Fitting a minibinder to a Cloacimonadota NTPase

The surface this binder covers runs across a helix, a neighbouring strand and nearby loops of an NTPase from a Cloacimonadota bacterium. The binder, 77 residues long, meets it mainly with beta strands. All structures and binding effects here are computed predictions, with no experimental measurements behind them.

Target: MNNILITGYPGVGKTTLINKIKEKLSCKSDGFYTHEKREKGRRTGFYITDFCGNQMVMADVNLETQYRVSKYGVNIDAFEKIGVNALERGLKHADIIIIDEIGKMEMFSKKFCSVLMKVLDSEKPVLATIKKRDCKLTAQIKARHDVKIYEITVDNRYEMLRTILGQIEKI

Starting binder: MKIELNEYKNGVGLIMEDEKTGKYYVFKVYKVDGKYKIQSFIADGTISYEKEITEKEFKKLKKIFRKAFKEDKKKRQ

A model of the two together, with the target as the first chain:
Amino acid sequence: MNNILITGYPGVGKTTLINKIKEKLSCKSDGFYTHEKREKGRRTGFYITDFCGNQMVMADVNLETQYRVSKYGVNIDAFEKIGVNALERGLKHADIIIIDEIGKMEMFSKKFCSVLMKVLDSEKPVLATIKKRDCKLTAQIKARHDVKIYEITVDNRYEMLRTILGQIEKI
Amino acid sequence: MKIELNEYKNGVGLIMEDEKTGKYYVFKVYKVDGKYKIQSFIADGTISYEKEITEKEFKKLKKIFRKAFKEDKKKRQ
């Protein structure tokens, strides 16, 4: 069991939890995370950042693309340059691959979906967040025998950190 | 309901899609850390059931999942 996935409702603290876990790891990690882009206190989009500090705008209210989630246009090329590259690099060189998030925006990329399956199929430890409401792909991921799903709630966040760290030590 | 079955080295996954609503229900039985477990998810992705099971129950549940898939395939032919 090398794939540990964290699910939960938006805003429950999945990103905070995965970052706290990363801070406690002593091994070489690679992957990507996302975070809000804000203007005048309002969320206007999202950045994608890899573990080497490379960063691009992944989604923005002002992007004119065919790929949209809510009010945000998604820049698939930017996501692939940072996110897909980080996963390919991690498969070669990392001790653990960290993904925040396996979500609707990320799944617009066929390259991401392909490399994600290679990552999950590999012997590399994976720590990822995954969107809660299923589509076909996320249902297939959750149905895998080699995937452990942890559901985070406001009531279990502290204990979940301890539990997941214990599972990572067993890898 | 449309049923898909995923066979793996250490487990079996069953995916049910409600074609009218597009919602998914997921079940799996798997071996981890020398133990056997079942986990299931309801339509909003919440874990609906999670339990450690015996090896005998694991083998029986795999057969049940396979039978459900086989019966669904016959119905759709």
């Amino acid at each position: 069991m090398n794939n540990i996935l964290i699910t939960g409702y938006p805003g429950v603290g999945k990103t905070t939890l995965i970052n706290k876990i990363k801070e406690k790891l002593s091994c070489k990690s690679d992957g990507f995370y996302t975070h809000e882009k804000r203007e005048k206190g309002r969320r206007t989009g999202f950045y994608i950042t890899d573990f080497c500090g490379n960063q691009m705008v992944m989604a923005d209210v002002n992007l004119e693309t065919q790929y949209r989630v809510s009010k945000y246009g998604v820049n698939i090329d930017a996501f692939e340059k940072i996110g897909v590259n980080a996963l390919e690099r991690g498969l070669k060189h990392a001790d653990i691959i960290i993904i925040d998030e396996i979500g609707k925006m990320e799944m617009f990329s066929k390259k991401f979906c392909s490399v994600l399956m290679k990552v999950l199929d590999s012997e590399k430890p994976v720590l990822a967040t995954i969107k809660k409401r299923d589509c076909k792909l996320t249902a297939q991921i959750k149905a895998r025998h080699d995937v452990k799903i942890y559901e985070i709630t406001v009531d279990n966040r502290y204990e979940m950190l301890r539990t997941i760290l214990g599972q990572i030590e067993k890898i | 309901m449309k049923i898909e079955l995923n066979e793996y080295k250490n487990g079996v996954g069953l995916i049910m899609e409600d074609e009218k609503t597009g919602k998914y229900y997921v079940f799996k039985v798997y071996k981890v850390d020398g133990k056997y477990k079942i986990q299931s998810f309801i339509a909003d992705g919440t874990i609906s059931y999670e339990k450690e099971i015996t090896e005998k129950e694991f083998k029986k549940l795999k057969k049940i999942f396979r039978k459900a898939f086989k019966e669904d395939k016959k119905k759709r032919q």

Each step is compared with the working design, the best so far. Replacements are always in the binder, and their contact partners belong to the target.

Q: Asn10 grazes His145, while Ile15 rests against Ala139, Gln140 and Ala143. Would ordering p.Asn10His with p.Ile15Tyr give me a better binder?

A: No, a far worse one is predicted, with no reliable placement on the target. Tyrosine may crowd the helix, though either replacement could be responsible.

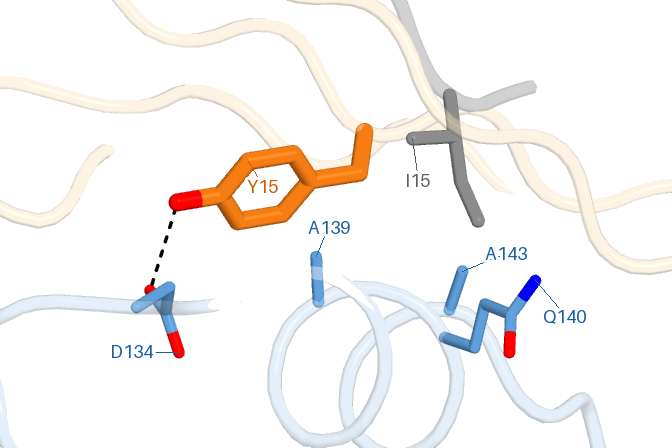
p.Ile15Tyr near Ala139, Gln140 and Ala143, with the old side chain gray, the new one orange and target residues blue. Only one of the repeated predictions is pictured each time, with dashes for its possible hydrogen bonds; the text follows the consensus of the predictions, so the two can differ.

Q: Tyr8 lies against Arg144 and His145. Judge p.Tyr8Gln: does binding drop?

A: No, predicted binding climbs. Gln8 keeps both contacts and hydrogen-bonds to the His145 backbone, while binder Asn6 bonds to the Gln140 backbone. A flexible amide probably suits this loop's exposed backbone. Gln8 joins the working design.

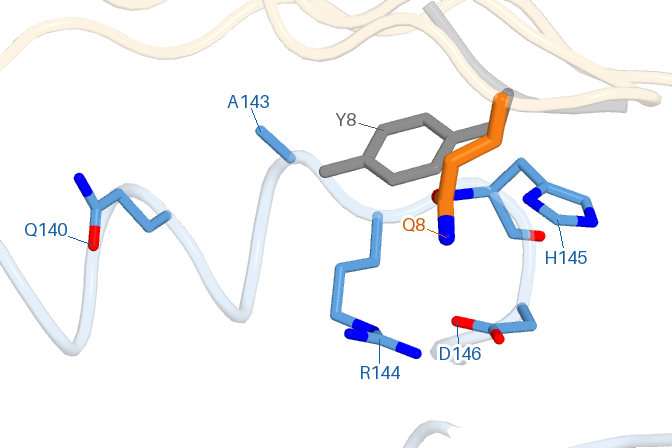
p.Tyr8Gln beside Arg144 and His145.

Q: Ile15 sits on the helix, Tyr24 covers Asp134 through Lys136 and Ala139, Asp44 hydrogen-bonds to Tyr9, and Glu50 pairs with Lys148. What do p.Ile15Asn, p.Tyr24Val, p.Asp44Trp and p.Glu50Gln do together?

A: They severely impair predicted binding, leaving no trustworthy arrangement. Lost nonpolar coverage is plausible, but no single cause can be isolated.

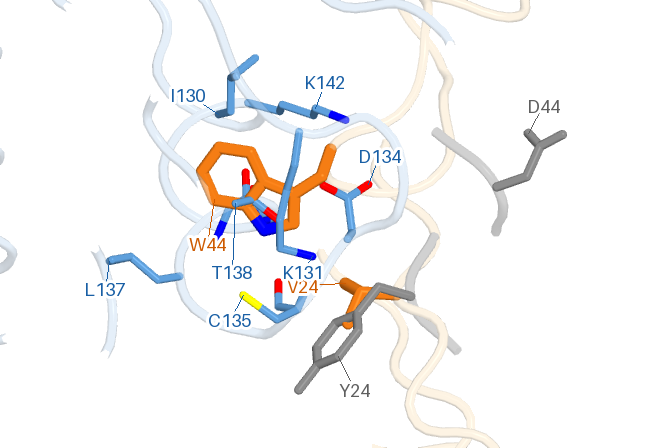
p.Asp44Trp and p.Tyr24Val, overlaid on the earlier pose, near Asp134, Cys135 and Ala139.

Q: Asn10 now leans on His145, and Asp44 bonds to Tyr9. Does the variant with p.Asn10Tyr and p.Asp44Glu hold on more tightly?

A: Seemingly yes, by prediction. Tyr10 lies against His145, while Glu44 merely brushes Tyr9, Lys132 and Arg133. A broad ring may cover the histidine better, and the longer acid stays near positive charges. Both are kept, without separate credit.

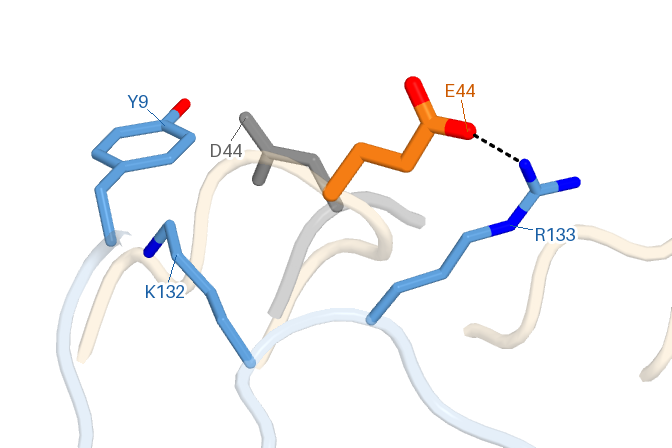
p.Asp44Glu near Tyr9, Lys132 and Arg133.

Q: Tyr30 contacts His145, and Glu44 skims Tyr9, Lys132 and Arg133. Could you assess whether p.Tyr30Phe with p.Glu44Arg makes a better or worse binder?

A: A much worse binder, as modelled. Phe30 touches Met1 and His145, and Arg44 grazes Tyr9 and Lys132. Repulsion from the basic loop is a plausible cause, though the missing tyrosine hydroxyl could also matter.

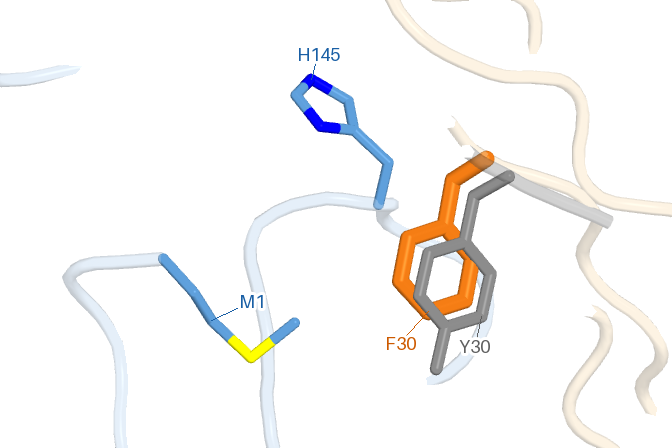
p.Tyr30Phe beside Met1 and His145.

Q: Glu44 has only those glancing contacts. I'm curious whether p.Glu44Phe alone leaves the target bound more firmly.

A: No, far less firmly in the prediction, although Phe44 settles against Arg133. Negative charge appears more valuable here than added contact surface.

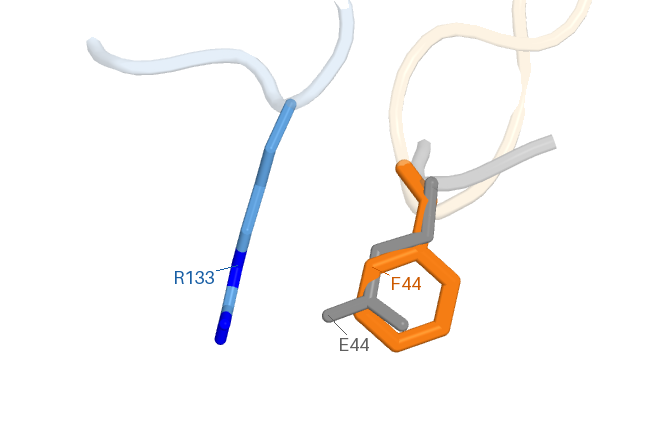
p.Glu44Phe beside Arg133.

Q: Asn6 bonds to the Gln140 backbone, and Thr46 lightly touches Lys132 and Glu151. Would ordering p.Asn6Leu with p.Thr46Ser get me a better binder?

A: Yes, a better one is expected. Leu6 nestles against Ala143 and Arg144, and Ser46 hydrogen-bonds to Lys132 and Glu151. Binder Tyr30 also reaches Met1, and the Gly45 backbone bonds to Lys142. Nonpolar contact and a better-placed hydroxyl may each help. Both replacements carry forward.

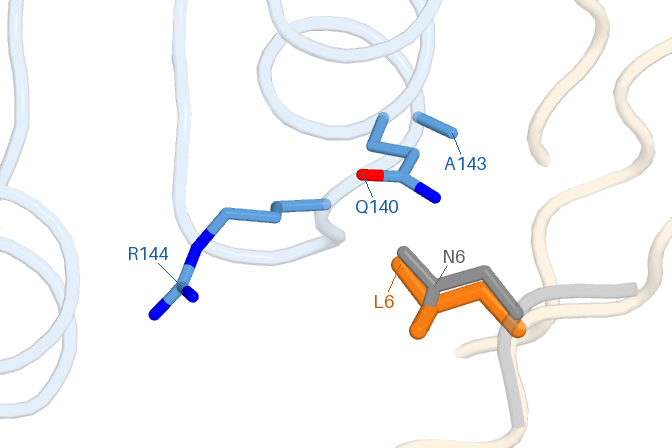
p.Asn6Leu near Gln140, Ala143 and Arg144.

Q: Glu4 forms a salt bridge with Lys136, and Phe41 presses against Lys142 and Ile149. Judge p.Glu4Val with p.Phe41Tyr: does binding drop?

A: Yes, predicted binding drops. Val4 only grazes Gln140. Tyr41 keeps its partners, but binder Ile47 leaves Ile149. The added hydroxyl may disturb local packing, though Val4 could contribute too.

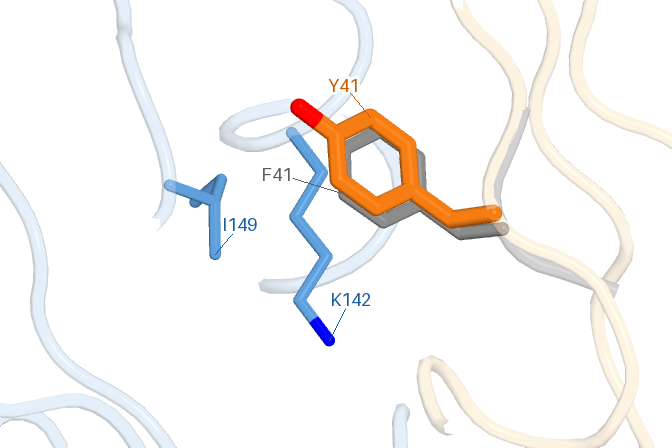
p.Phe41Tyr beside Lys142 and Ile149.

Q: Ile15 spans Ala139, Gln140 and Ala143, and Phe41 meets Lys142 and Ile149. What does p.Ile15Val with p.Phe41Trp do to binding?

A: It impairs predicted binding. Val15 retains only Ala139. Trp41 adds Thr7 and Glu151, and Glu44 meets Arg133, but Gly45 loses its bond and Ile47 leaves Ile149. Valine may be too short, or tryptophan too bulky.

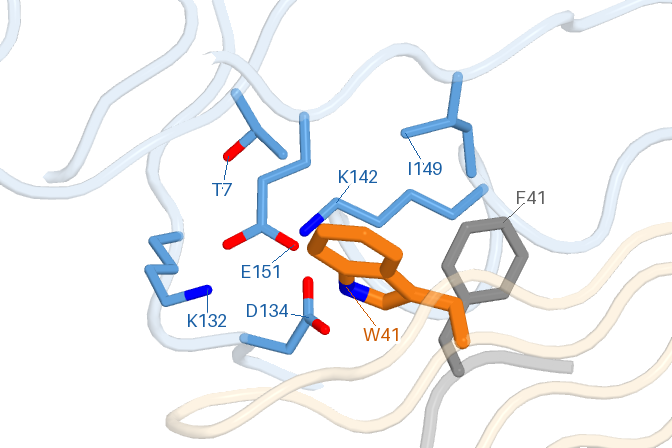
p.Phe41Trp among Thr7, Lys142, Ile149 and Glu151.

Q: Glu50 makes a salt bridge with Lys148. Does the p.Glu50Ser variant hold on more tightly?

A: Seemingly not; its predicted grip stays similar. Ser50 has no lasting contact, suggesting the bridge contributes little, as is common for charge pairs exposed to water. Glu50 stays.

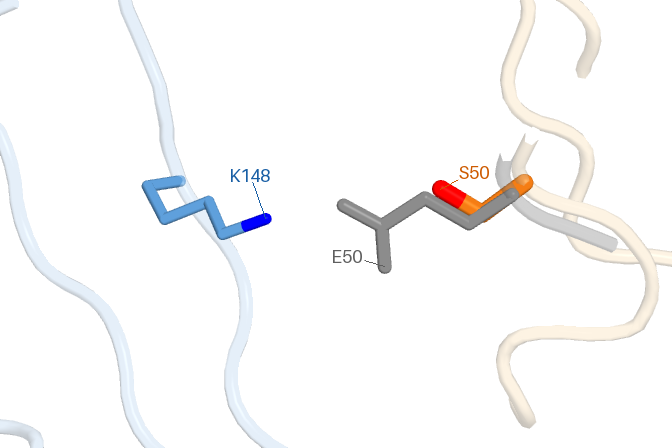
p.Glu50Ser near Lys148.

Q: Val26 sits against Ala139, Lys142 and Ala143. Would you assess whether p.Val26Met makes a better or worse binder?

A: Neither; the prediction stays comparable. Met26 keeps Ala139 and Lys142 but misses Ala143. Either nonpolar side chain apparently suffices, and Val26 remains.

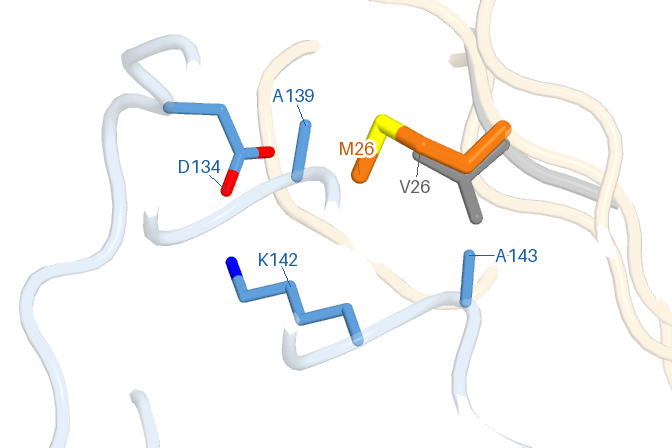
p.Val26Met near Ala139, Lys142 and Ala143.

Q: Val12 has no regular partner, and Glu44 brushes Lys132 and Arg133. I wonder whether p.Val12Ile with p.Glu44Asp binds the target more firmly.

A: No, about as firmly, by computation. Ile12 makes no lasting contact, and Asp44 bonds to Tyr9. Binder Ile47 trades its Ile149 contact for a backbone bond to Glu151. Either acid seems acceptable, and the working design is unchanged.

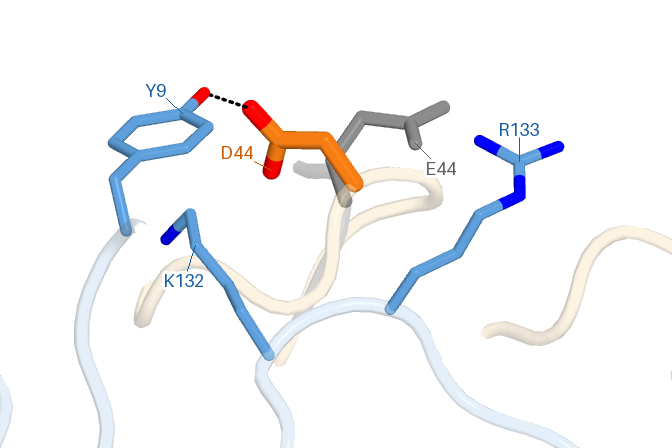
p.Glu44Asp near Tyr9, Lys132 and Arg133.

Q: Tyr30 lies against Met1 and His145, while Ala43 has no steady partner. Would ordering p.Tyr30His with p.Ala43Gln give me a better binder?

A: No, a far worse one is predicted. His30 bonds to the His145 backbone but loses Met1, and Gln43 finds no partner. Binder Glu4 gains a bond to Gln140, yet Phe41 and Gly45 lose Lys142, and Ser46 loses its Lys132 bond. Those losses cluster around Gln43, hinting that its bulk unsettles the region, though His30 may share the blame.

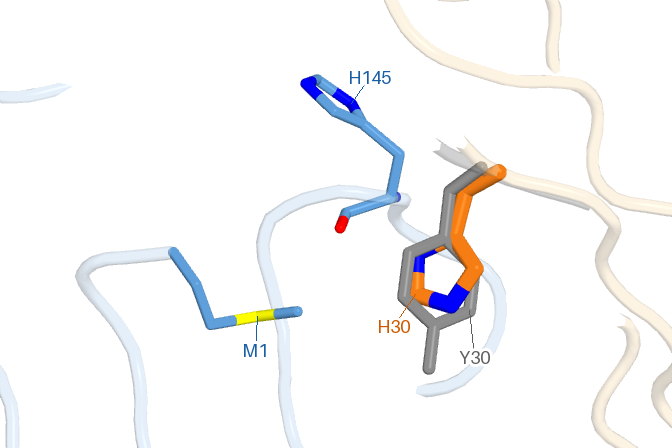
p.Tyr30His beside Met1 and His145.

Q: Glu4 pairs with Lys136, and Tyr10 covers His145. Judge p.Glu4Asn with p.Tyr10Trp: does binding drop?

A: No, predicted binding holds steady. Asn4 disengages, Trp10 still covers His145, and binder Tyr30 loses Met1. The salt bridge looks dispensable, unless the larger ring compensates. Neither replacement is kept.

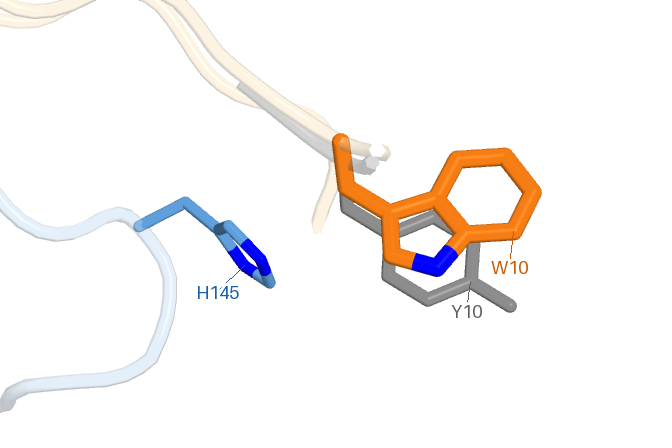
p.Tyr10Trp beside His145.

Q: Tyr30 touches Met1 and His145, and Ala43 makes no consistent contact. What do p.Tyr30Leu and p.Ala43Asn do to binding?

A: They greatly impair predicted binding. The binder sits differently, with neither new residue engaging the target. Losing the ring or enlarging position 43 could each explain this.

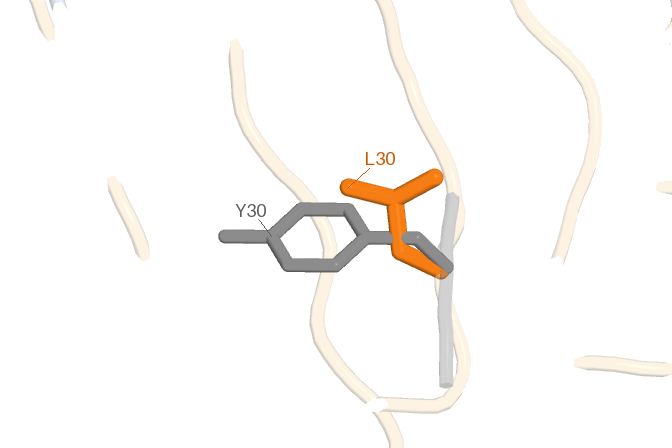
p.Tyr30Leu, with the old binder overlaid on the new pose and no target residue close enough to draw.

Q: Val32 touches Met1, Gln39 grazes Lys148, Ser40 lacks a steady partner, and Phe41 meets Lys142 and Ile149. Does the variant with p.Val32Glu, p.Gln39Leu, p.Ser40Ala and p.Phe41Ile hold on more tightly?

A: Seemingly yes, as modelled. Glu32 keeps Met1 and forms a salt bridge with Lys148. Leu39 and Ala40 make no lasting contact, and Ile41 retains only Lys142. Binder Glu4 bonds to Gln140 and the Ile47 backbone to Glu151, while Gly45 loses its bond and Lys37 comes near the like-charged Lys148. The new acid or a smaller residue at 41 may help, but neither is isolated. All four are kept.

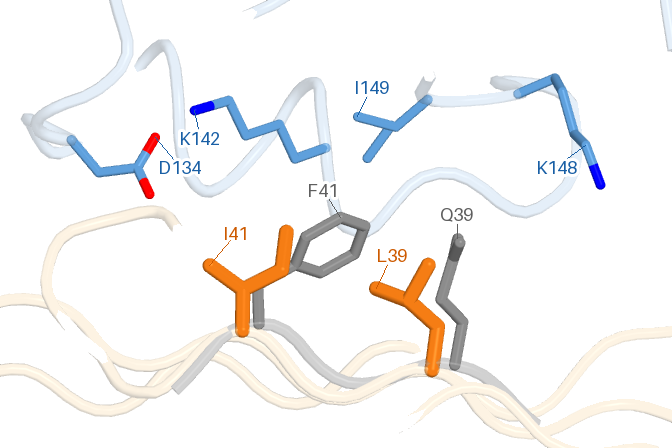
p.Phe41Ile and p.Gln39Leu near Lys142, Lys148 and Ile149.

This is the best design overall, predicted to bind far better than the start, with a confidently modelled interface.

Final binder: MKIELLEQKYGVGLIMEDEKTGKYYVFKVYKEDGKYKILAIIAEGSISYEKEITEKEFKKLKKIFRKAFKEDKKKRQ

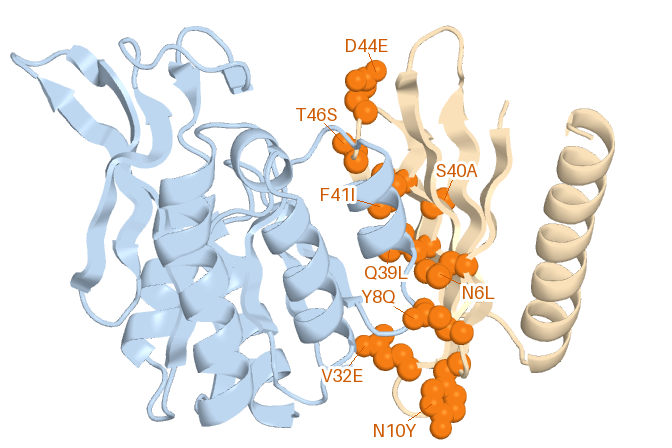
The final complex, with the target pale blue, the binder pale orange and changed side chains as orange spheres.

The predictions favor covering the target's helix around Ala139 and Ala143 with binder Leu6, Ile15, Tyr24 and valine or methionine at 26. Around target His145, they favor Gln8 for backbone bonding, tyrosine or tryptophan at 10, and Tyr30. Binder Lys28, never varied, bonds to the backbone of target Lys142, Arg144 and Val147.

Near the target's Lys132 and Arg133, the predictions favor an acid at binder position 44 and a small hydroxyl at 46. The best design also places Ile41 against target Lys142, Ile47 along Ile149 and Glu151, and Glu32 beside Lys148. The salt bridges from binder positions 4 and 50 seem less important.

The clearest thing to avoid is phenylalanine at 44. Arginine or tryptophan there, larger rings at 41, larger residues at 43, and replacing Ile15 or Tyr30 also look risky, although each was tried only alongside other replacements.